# Side-chain chemistry at a nanobody interface with LolA

A binder at this site on LolA, an outer membrane lipoprotein carrier protein from Verrucomicrobiota, faces a mixed chemical problem. Aromatic and aliphatic surfaces lie among charged side chains and strand backbone, so covering nonpolar area must be reconciled with satisfying polar groups. All structures here are computed, and the binding outcomes are inferred from them rather than measured.

Target sequence: MKPATAILVLTLLAAALTSRAEDAPGMADFLKEVTAACKRQDVARLEGLQYEAGAAPQMRKTNTAQWAYIFSGSYPEAGWHFDTVKFTPLEDLAKPIPDLQMAPAGSEEARQATKRANDARKDVLDSVTKPQSLKGKLYEYNLKVIGFVAIMFAKDKEQSGMMFPVGLDPEGRLRFAMLRSVEKENSPRP

Starting nanobody: QVQLQESGGGLVQPGGSLRLSCAASGDTFGINLVGWYRQAPGHQRELVAVKNSFGITTYTESVKGRFTISRDNARKMVYLQMNSLKPEDTAVYYCNAQRYFFRDGRNYAYEYWGQGTQVTVSS

In silico complex, binder last:
Amino acid sequence: MKPATAILVLTLLAAALTSRAEDAPGMADFLKEVTAACKRQDVARLEGLQYEAGAAPQMRKTNTAQWAYIFSGSYPEAGWHFDTVKFTPLEDLAKPIPDLQMAPAGSEEARQATKRANDARKDVLDSVTKPQSLKGKLYEYNLKVIGFVAIMFAKDKEQSGMMFPVGLDPEGRLRFAMLRSVEKENSPRP
Amino acid sequence: QVQLQESGGGLVQPGGSLRLSCAASGDTFGINLVGWYRQAPGHQRELVAVKNSFGITTYTESVKGRFTISRDNARKMVYLQMNSLKPEDTAVYYCNAQRYFFRDGRNYAYEYWGQGTQVTVSS
């Protein structure tokens, strides 16, 4: 059975969504490349920005399906359109989500939902910083994840997005990270 | 605007298997986290399995190795395969999804629950 399709988590702190293009060398150029690819729905270009060394064999097919899905699904029918690309540093995801604006505000249901959102945030942090089990096998990202590139969509006054982990490859270039199987002989991550 | 509907619950003997399904409908864009929770009579609702945005799963300890969460984005389905069922697994099982979005300079999270499906494990 294949690894499950990655599901994107958007961290919704307004301050945390501020672009930090100067946080890593070449971030501004990387975001420009991703933006151009998204505007043209160029899946092949997005795949060219992945770091594939050591990636588990099935991960390329899974990522291709993910890229294709976000442009060709039913989301335009529901009124969602590509908006922009942003970078969220990993340290911003480490911060607790403050009291979320939820309806009805202040209810016990809202408190429990905020707690679950913070639990999910911690799980996302664990999934990019620690080896994780998928169907009894251990996986980790093939780059040291420094943050997330969010591909944002808009509908009316709402924005939502999908986040993809990124890191620096051995040449110091920004790339989308991919899952690799954990083995004792794995090369150290760059 | 998201509706979740569980199915696949029922009566099963100890050691048996069930597969729960959760169908999502409505505006499902931005569903970032999917999971299963359960509630037995006299107990609080507890996590069973959750699947994050990168395909990594977290299970409560008592179901590890027996239960498997999976998702089919094309069909808008979430599944829970339950093997080697025990009487202590008897509960109402709920599908859960979280959607995060940004509006008017503010962060929002909506959380959605299904109505639940009964799983009963007994002789």

Numbering runs sequentially along each chain. Mutated residues belong to the nanobody and their contact partners to LolA. Each design modifies, and is compared with, the current lead, initially the starting nanobody.

## 1. Gly105 to Phe

Gly105, in CDR3, has no stable target contact. Once Phe is in the sequence, predicted affinity is much lower. No reliable pose emerges, perhaps because the loop needs a small residue here.

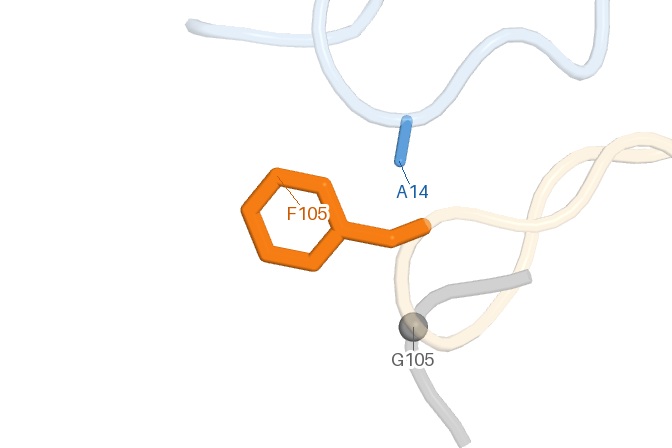
Gly105 to Phe overlaid on the lead's pose near Ala14, with the old side chain gray, the new one orange and target residues blue. These views use one predicted model apiece and draw its polar contacts as dashes; only those that persist from model to model count as bonds in the text.

## 2. Arg103 to Leu

Arg103, in CDR3, packs against Lys157 and Glu158 and forms a salt bridge with the latter. With Leu, modelled binding falls sharply. The complex cannot be placed with confidence, plausibly because Leu offers the carboxylate no charge partner.

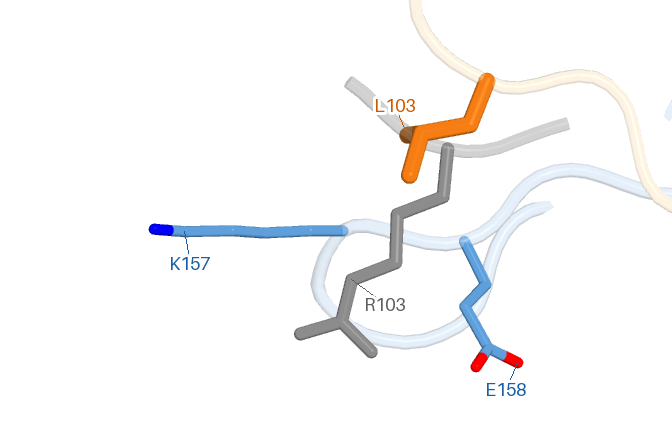
Arg103 to Leu overlaid on the lead's pose beside Lys157 and Glu158.

## 3. Arg103 to Ile

This mutation replaces the same salt-bridging arginine with a β-branched hydrocarbon. If tested, it is expected to come out behind the current lead. In a shifted pose, Ile only grazes Met152 and Gln159. Both substitutions suggest that nonpolar bulk cannot replace the charge.

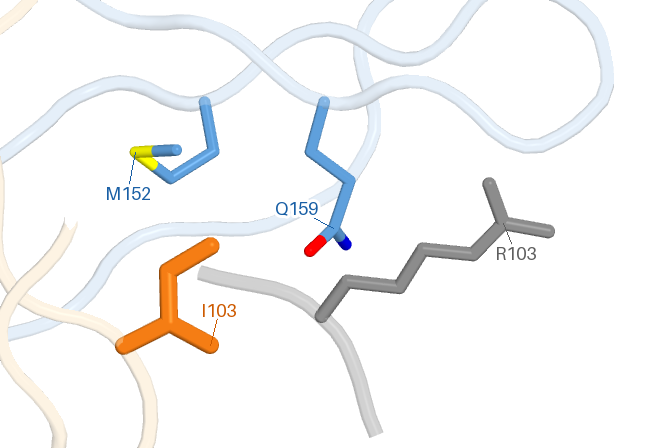
Arg103 to Ile in the new pose, with Met152 and Gln159.

## 4. Tyr100 to Arg, Phe102 to His and Tyr108 to His

In CDR3, Tyr100 contacts Leu12 and Ala117 and makes a backbone hydrogen bond to Ser160. Phe102 pairs backbones with Gln159, and Tyr108 rests on Gln101. Once all three are replaced, predicted affinity is far lower. No dependable pose remains; lost aromatic packing may be responsible, but no single mutation can be blamed.

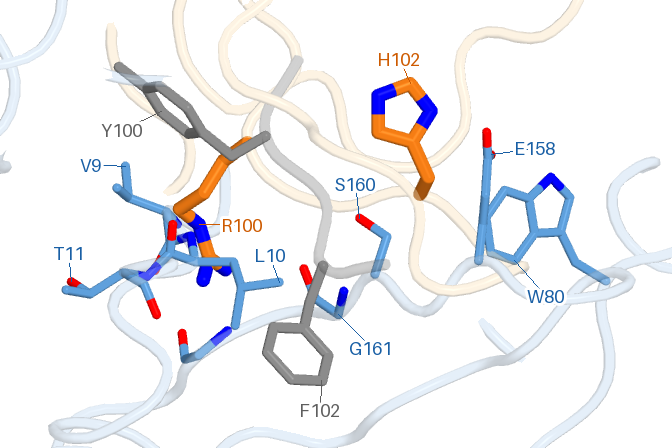
Tyr100 to Arg and Phe102 to His overlaid on the lead's pose, near Val9, Glu158 and Ser160.

## 5. Gly30 to Phe, Ile56 to Tyr and Phe101 to Thr

Gly30 (CDR1) brushes Ser160, Ile56 (CDR2) contacts Ser127 and Gln132, and Phe101 (CDR3) lies against Glu158. With these mutations, computed binding goes up, and the design becomes the current lead.

The pose shifts, and Phe30 meets Tyr75, Trp80, Phe153, Ser160 and Gly161, while the nanobody's Phe29 moves toward Ser74 and Ala78. Tyr56 adds Asp123 and Asp126, and Thr101 makes only light contact. Fuller coverage of the aromatic patch is a plausible cause, although the mutations are not separated.

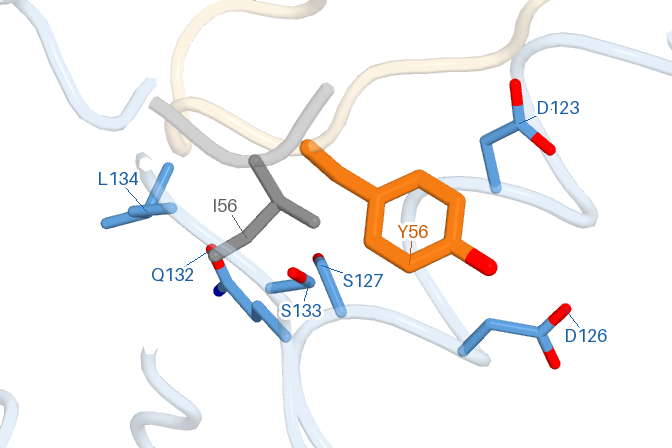
Ile56 to Tyr among Asp123, Asp126, Ser127 and Gln132.

## 6. Ser53 to Leu

Ser53, in CDR2, has no persistent partner in the current lead. In a test, the Leu design is predicted to trail it. Leu also finds no partner, and the nanobody's Phe29 loses Ser74 and Ala78 as the pose moves. The substitution may disturb the loop without adding packing.

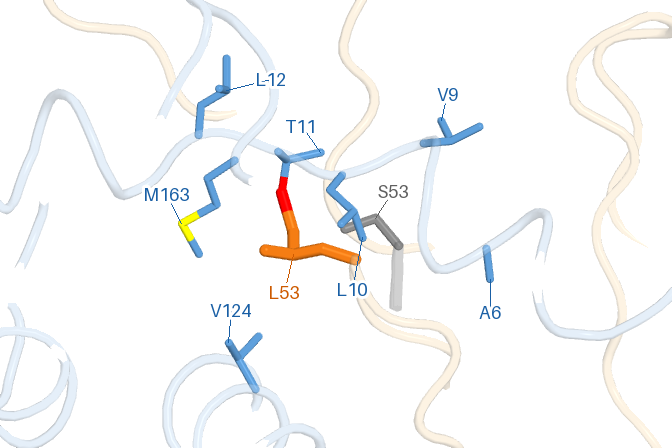
Ser53 to Leu, with Val9, Val124 and Met163.

## 7. Phe30 to Trp

Phe30 occupies the patch around Tyr75, Trp80 and Phe153. Once Trp is in place, modelled affinity is much lower. The indole trades Tyr75 for Met162, and the pose shifts, costing distant contacts with Asp126 and Arg116. The larger ring probably fits only by displacing the nanobody.

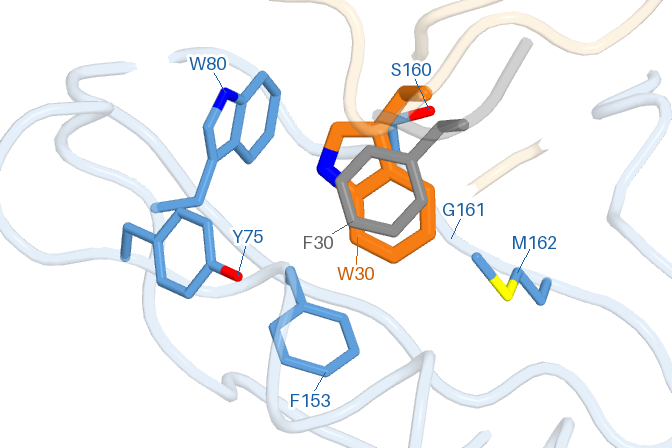
Phe30 to Trp beside Tyr75, Trp80, Phe153 and Met162.

## 8. Thr58 to Asp

Thr58, in CDR2, hydrogen-bonds to Asp123. What happens to predicted binding with Asp is that it declines. The pose changes, leaving the new residue in glancing contact with Met1. A hydroxyl can donate to Asp123, whereas a second carboxylate likely repels it.

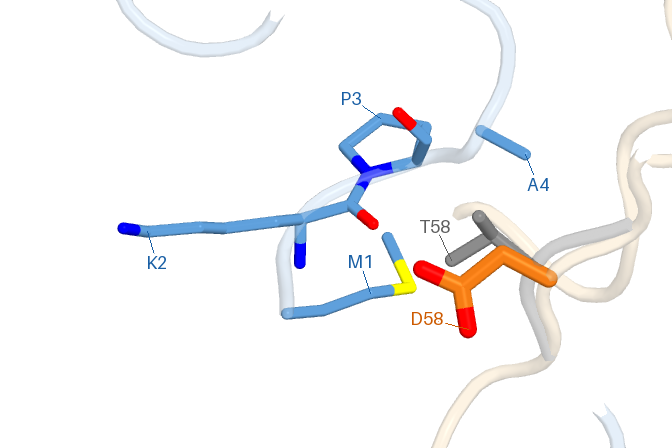
Thr58 to Asp in the new pose, near Met1 through Ala4.

## 9. Phe54 to Gln, Thr57 to His and Asn107 to Leu

In CDR2, Phe54 sits against Val124, Phe148 and Pro165, while Thr57 has no regular contact. Asn107, in CDR3, touches Leu10. If tested, this design is expected to finish far behind the current lead.

Gln54 hydrogen-bonds to the Met163 backbone, His57 skims Leu134, and Leu107 adds Leu13. The nanobody's Thr58 loses its bond to Asp123. Vacating the hydrophobic patch seems the likeliest cost, though it is not isolated.

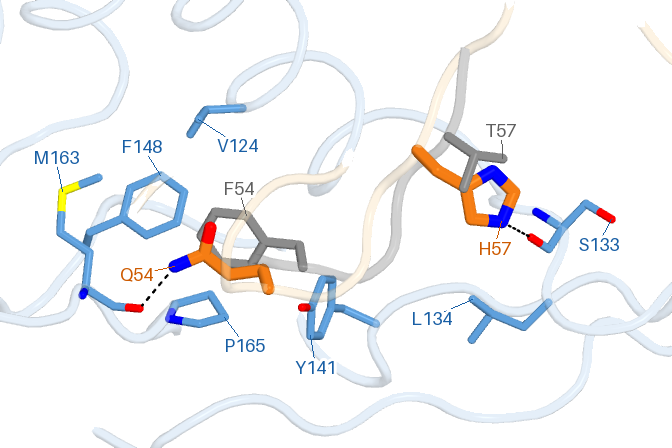
Phe54 to Gln and Thr57 to His, with Val124, Leu134, Phe148 and Met163.

## 10. Phe102 to Leu, Asp104 to Gly and Glu111 to Tyr

In CDR3, Phe102 contacts Leu13 and Ala14 and pairs backbones with Gln159, Asp104 grazes Lys157, and Glu111 forms a salt bridge with Arg116. Once these mutations are made, computed affinity is lower. In an altered pose, Leu102 keeps only the backbone bond, Gly104 still grazes Lys157, and Tyr111 meets the target's Met102. The missing salt bridge may contribute.

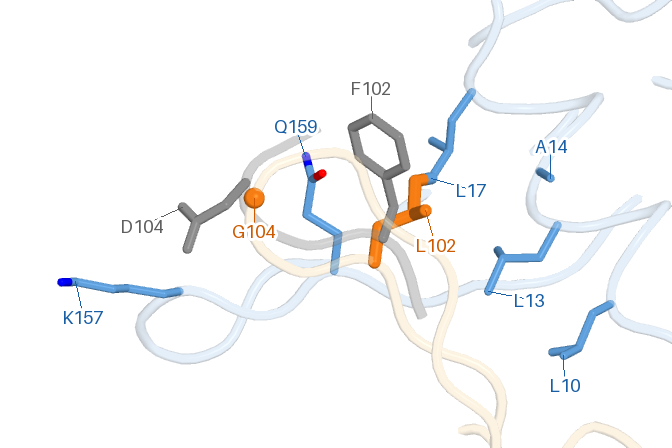
Phe102 to Leu and Asp104 to Gly, with Leu13, Ala14, Lys157 and Gln159.

## 11. Asn107 to Glu

Asn107 leans on Leu10. With Glu, predicted binding rises, making this the current lead. Glu107 keeps that contact and adds a backbone hydrogen bond with Leu10, while the nanobody's Tyr108 gains Val9. Since any such bond is independent of the carboxylate itself, the benefit may come from better loop seating.

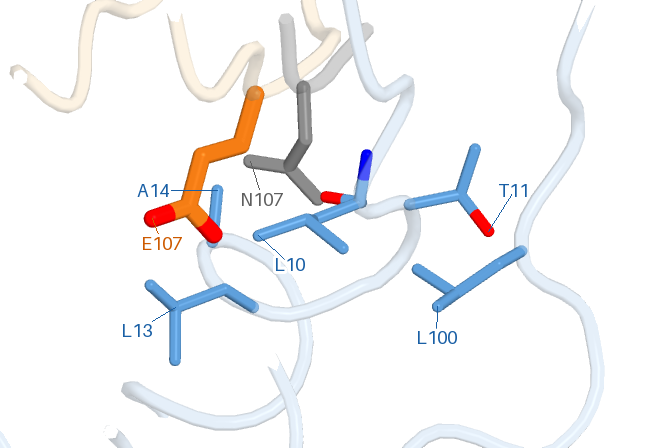
Asn107 to Glu beside Leu10, Thr11, Leu13 and Ala14.

## 12. Phe102 to Leu

In the current lead, Phe102 engages Gln159 through its backbone. Tested alone, Leu is expected to come out about level, so Phe stays. The backbone bond survives and Leu adds Met152, suggesting that the ring is dispensable in this background.

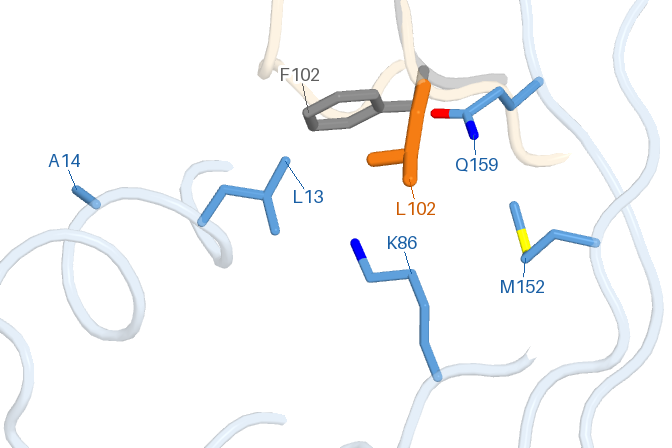
Phe102 to Leu near Met152 and Gln159.

## 13. Ala109 to Met

Ala109, in CDR3, packs and pairs backbones with Leu8. Once Met is in the sequence, predicted affinity is higher, and the design becomes the current lead. Met109 pairs with Ile7 instead and reaches Ala113, while the nanobody's Glu107 pairs with Val9. The longer nonpolar side chain may link this realigned strand to the target helix.

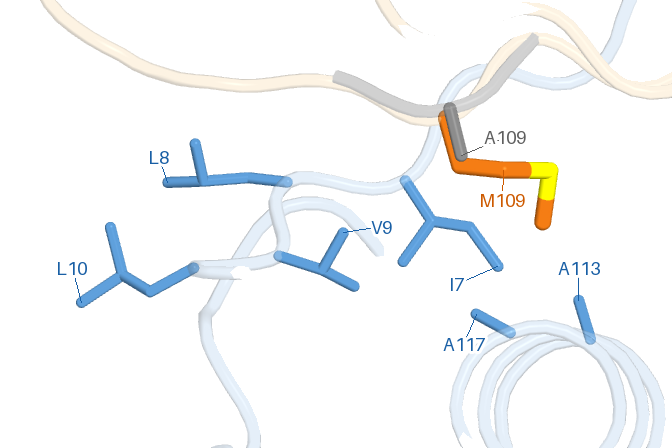
Ala109 to Met, with Ile7, Leu8 and Ala113.

## 14. Phe29 to Leu, Phe102 to Leu and Glu111 to Ala

Phe29, in CDR1, covers Ser74, Tyr75, Ala78 and Trp80. Phe102 now contacts Leu13, Ala14 and Leu17, and Glu111 binds Arg116 and the Thr5 backbone. With all three mutations, modelled binding drops steeply.

The pose shifts: Leu29 gains Tyr69 but loses Ser74 and Ala78, Leu102 retains Leu13 and its Gln159 bond, and Ala111 disengages. Because Leu102 was tolerated earlier, suspicion falls mainly on the other two mutations.

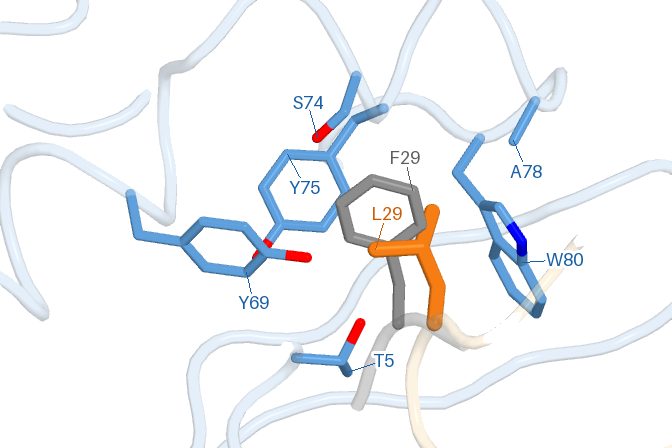
Phe29 to Leu among Tyr69, Ser74, Tyr75, Ala78 and Trp80.

## 15. Tyr56 to Leu, Gly105 to Ala and Arg106 to Tyr

Tyr56 spans Asp123, Asp126, Ser127 and Gln132, Gly105 brushes Leu17, and Arg106 (CDR3) lies on Leu8. If tested, this design is predicted roughly to match the current lead, which is retained. Leu56 loses only Gln132, Ala105 skims Leu12 and Leu13, and Tyr106 meets Val9 and Thr11. These positions may be tolerant, or the effects may cancel.

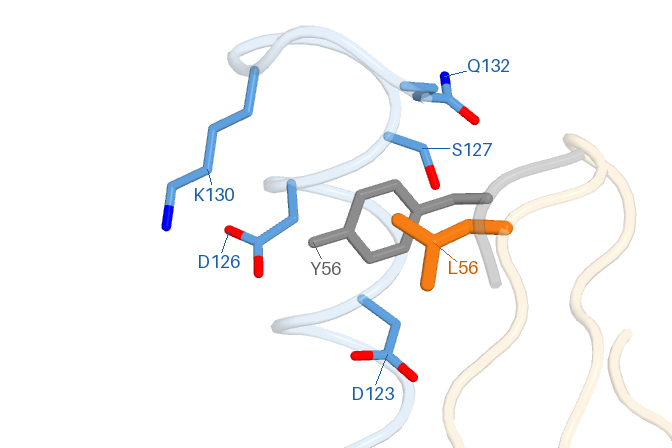
Tyr56 to Leu beside Asp123, Asp126, Ser127 and Gln132.

## 16. Ser53 to Pro

Ser53 now lightly touches Gln66 and Met162. Once Pro is introduced, computed affinity is lower. Pro has no lasting contact, and the nanobody gains bonds to Tyr69 and Asp123 while CDR3 loses contacts with Leu13 and Glu158. These changes do not clearly explain the result, though Pro, like Leu, may distort CDR2.

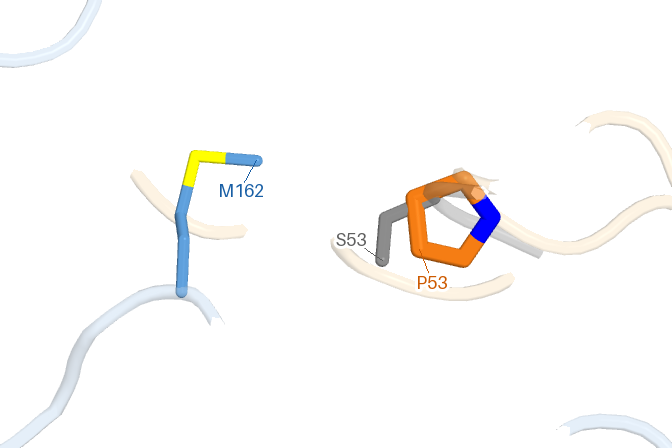
Ser53 to Pro near Met162.

## What the predictions favor

Design 13 is the best overall, with a confidently modelled interface and far stronger predicted binding than the start. It carries Gly30 to Phe, Ile56 to Tyr, Phe101 to Thr, Asn107 to Glu and Ala109 to Met.

Final nanobody: QVQLQESGGGLVQPGGSLRLSCAASGDTFFINLVGWYRQAPGHQRELVAVKNSFGYTTYTESVKGRFTISRDNARKMVYLQMNSLKPEDTAVYYCNAQRYTFRDGREYMYEYWGQGTQVTVSS

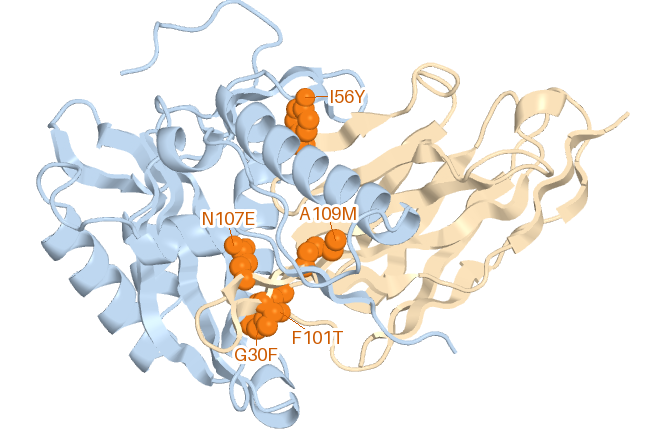
The final complex, with LolA pale blue, the nanobody pale orange and side chains differing from the start as orange spheres.

The predictions favor phenyl rings at nanobody positions 29 and 30, against the target's Tyr75–Trp80–Phe153 patch, and at 54, against Val124, Phe148 and Pro165, although the evidence for 29 and 54 comes from combined mutations. They favor complementary polar pairs: the nanobody's Arg103 with Glu158, Thr58 with Asp123 and, less directly, Glu111 with Arg116. CDR3 does best paired along the target's N-terminal segment, with Met109 reaching Ala113 and Glu107 hydrogen-bonding to the backbone from Thr11 to Ala14. Position 102 keeps its backbone bond to Gln159 with either Phe or Leu.

The models disfavor Trp at 30, Phe at 105, Leu or Pro at 53, aliphatic residues at 103, and a negative charge at 58 facing the target's Asp123.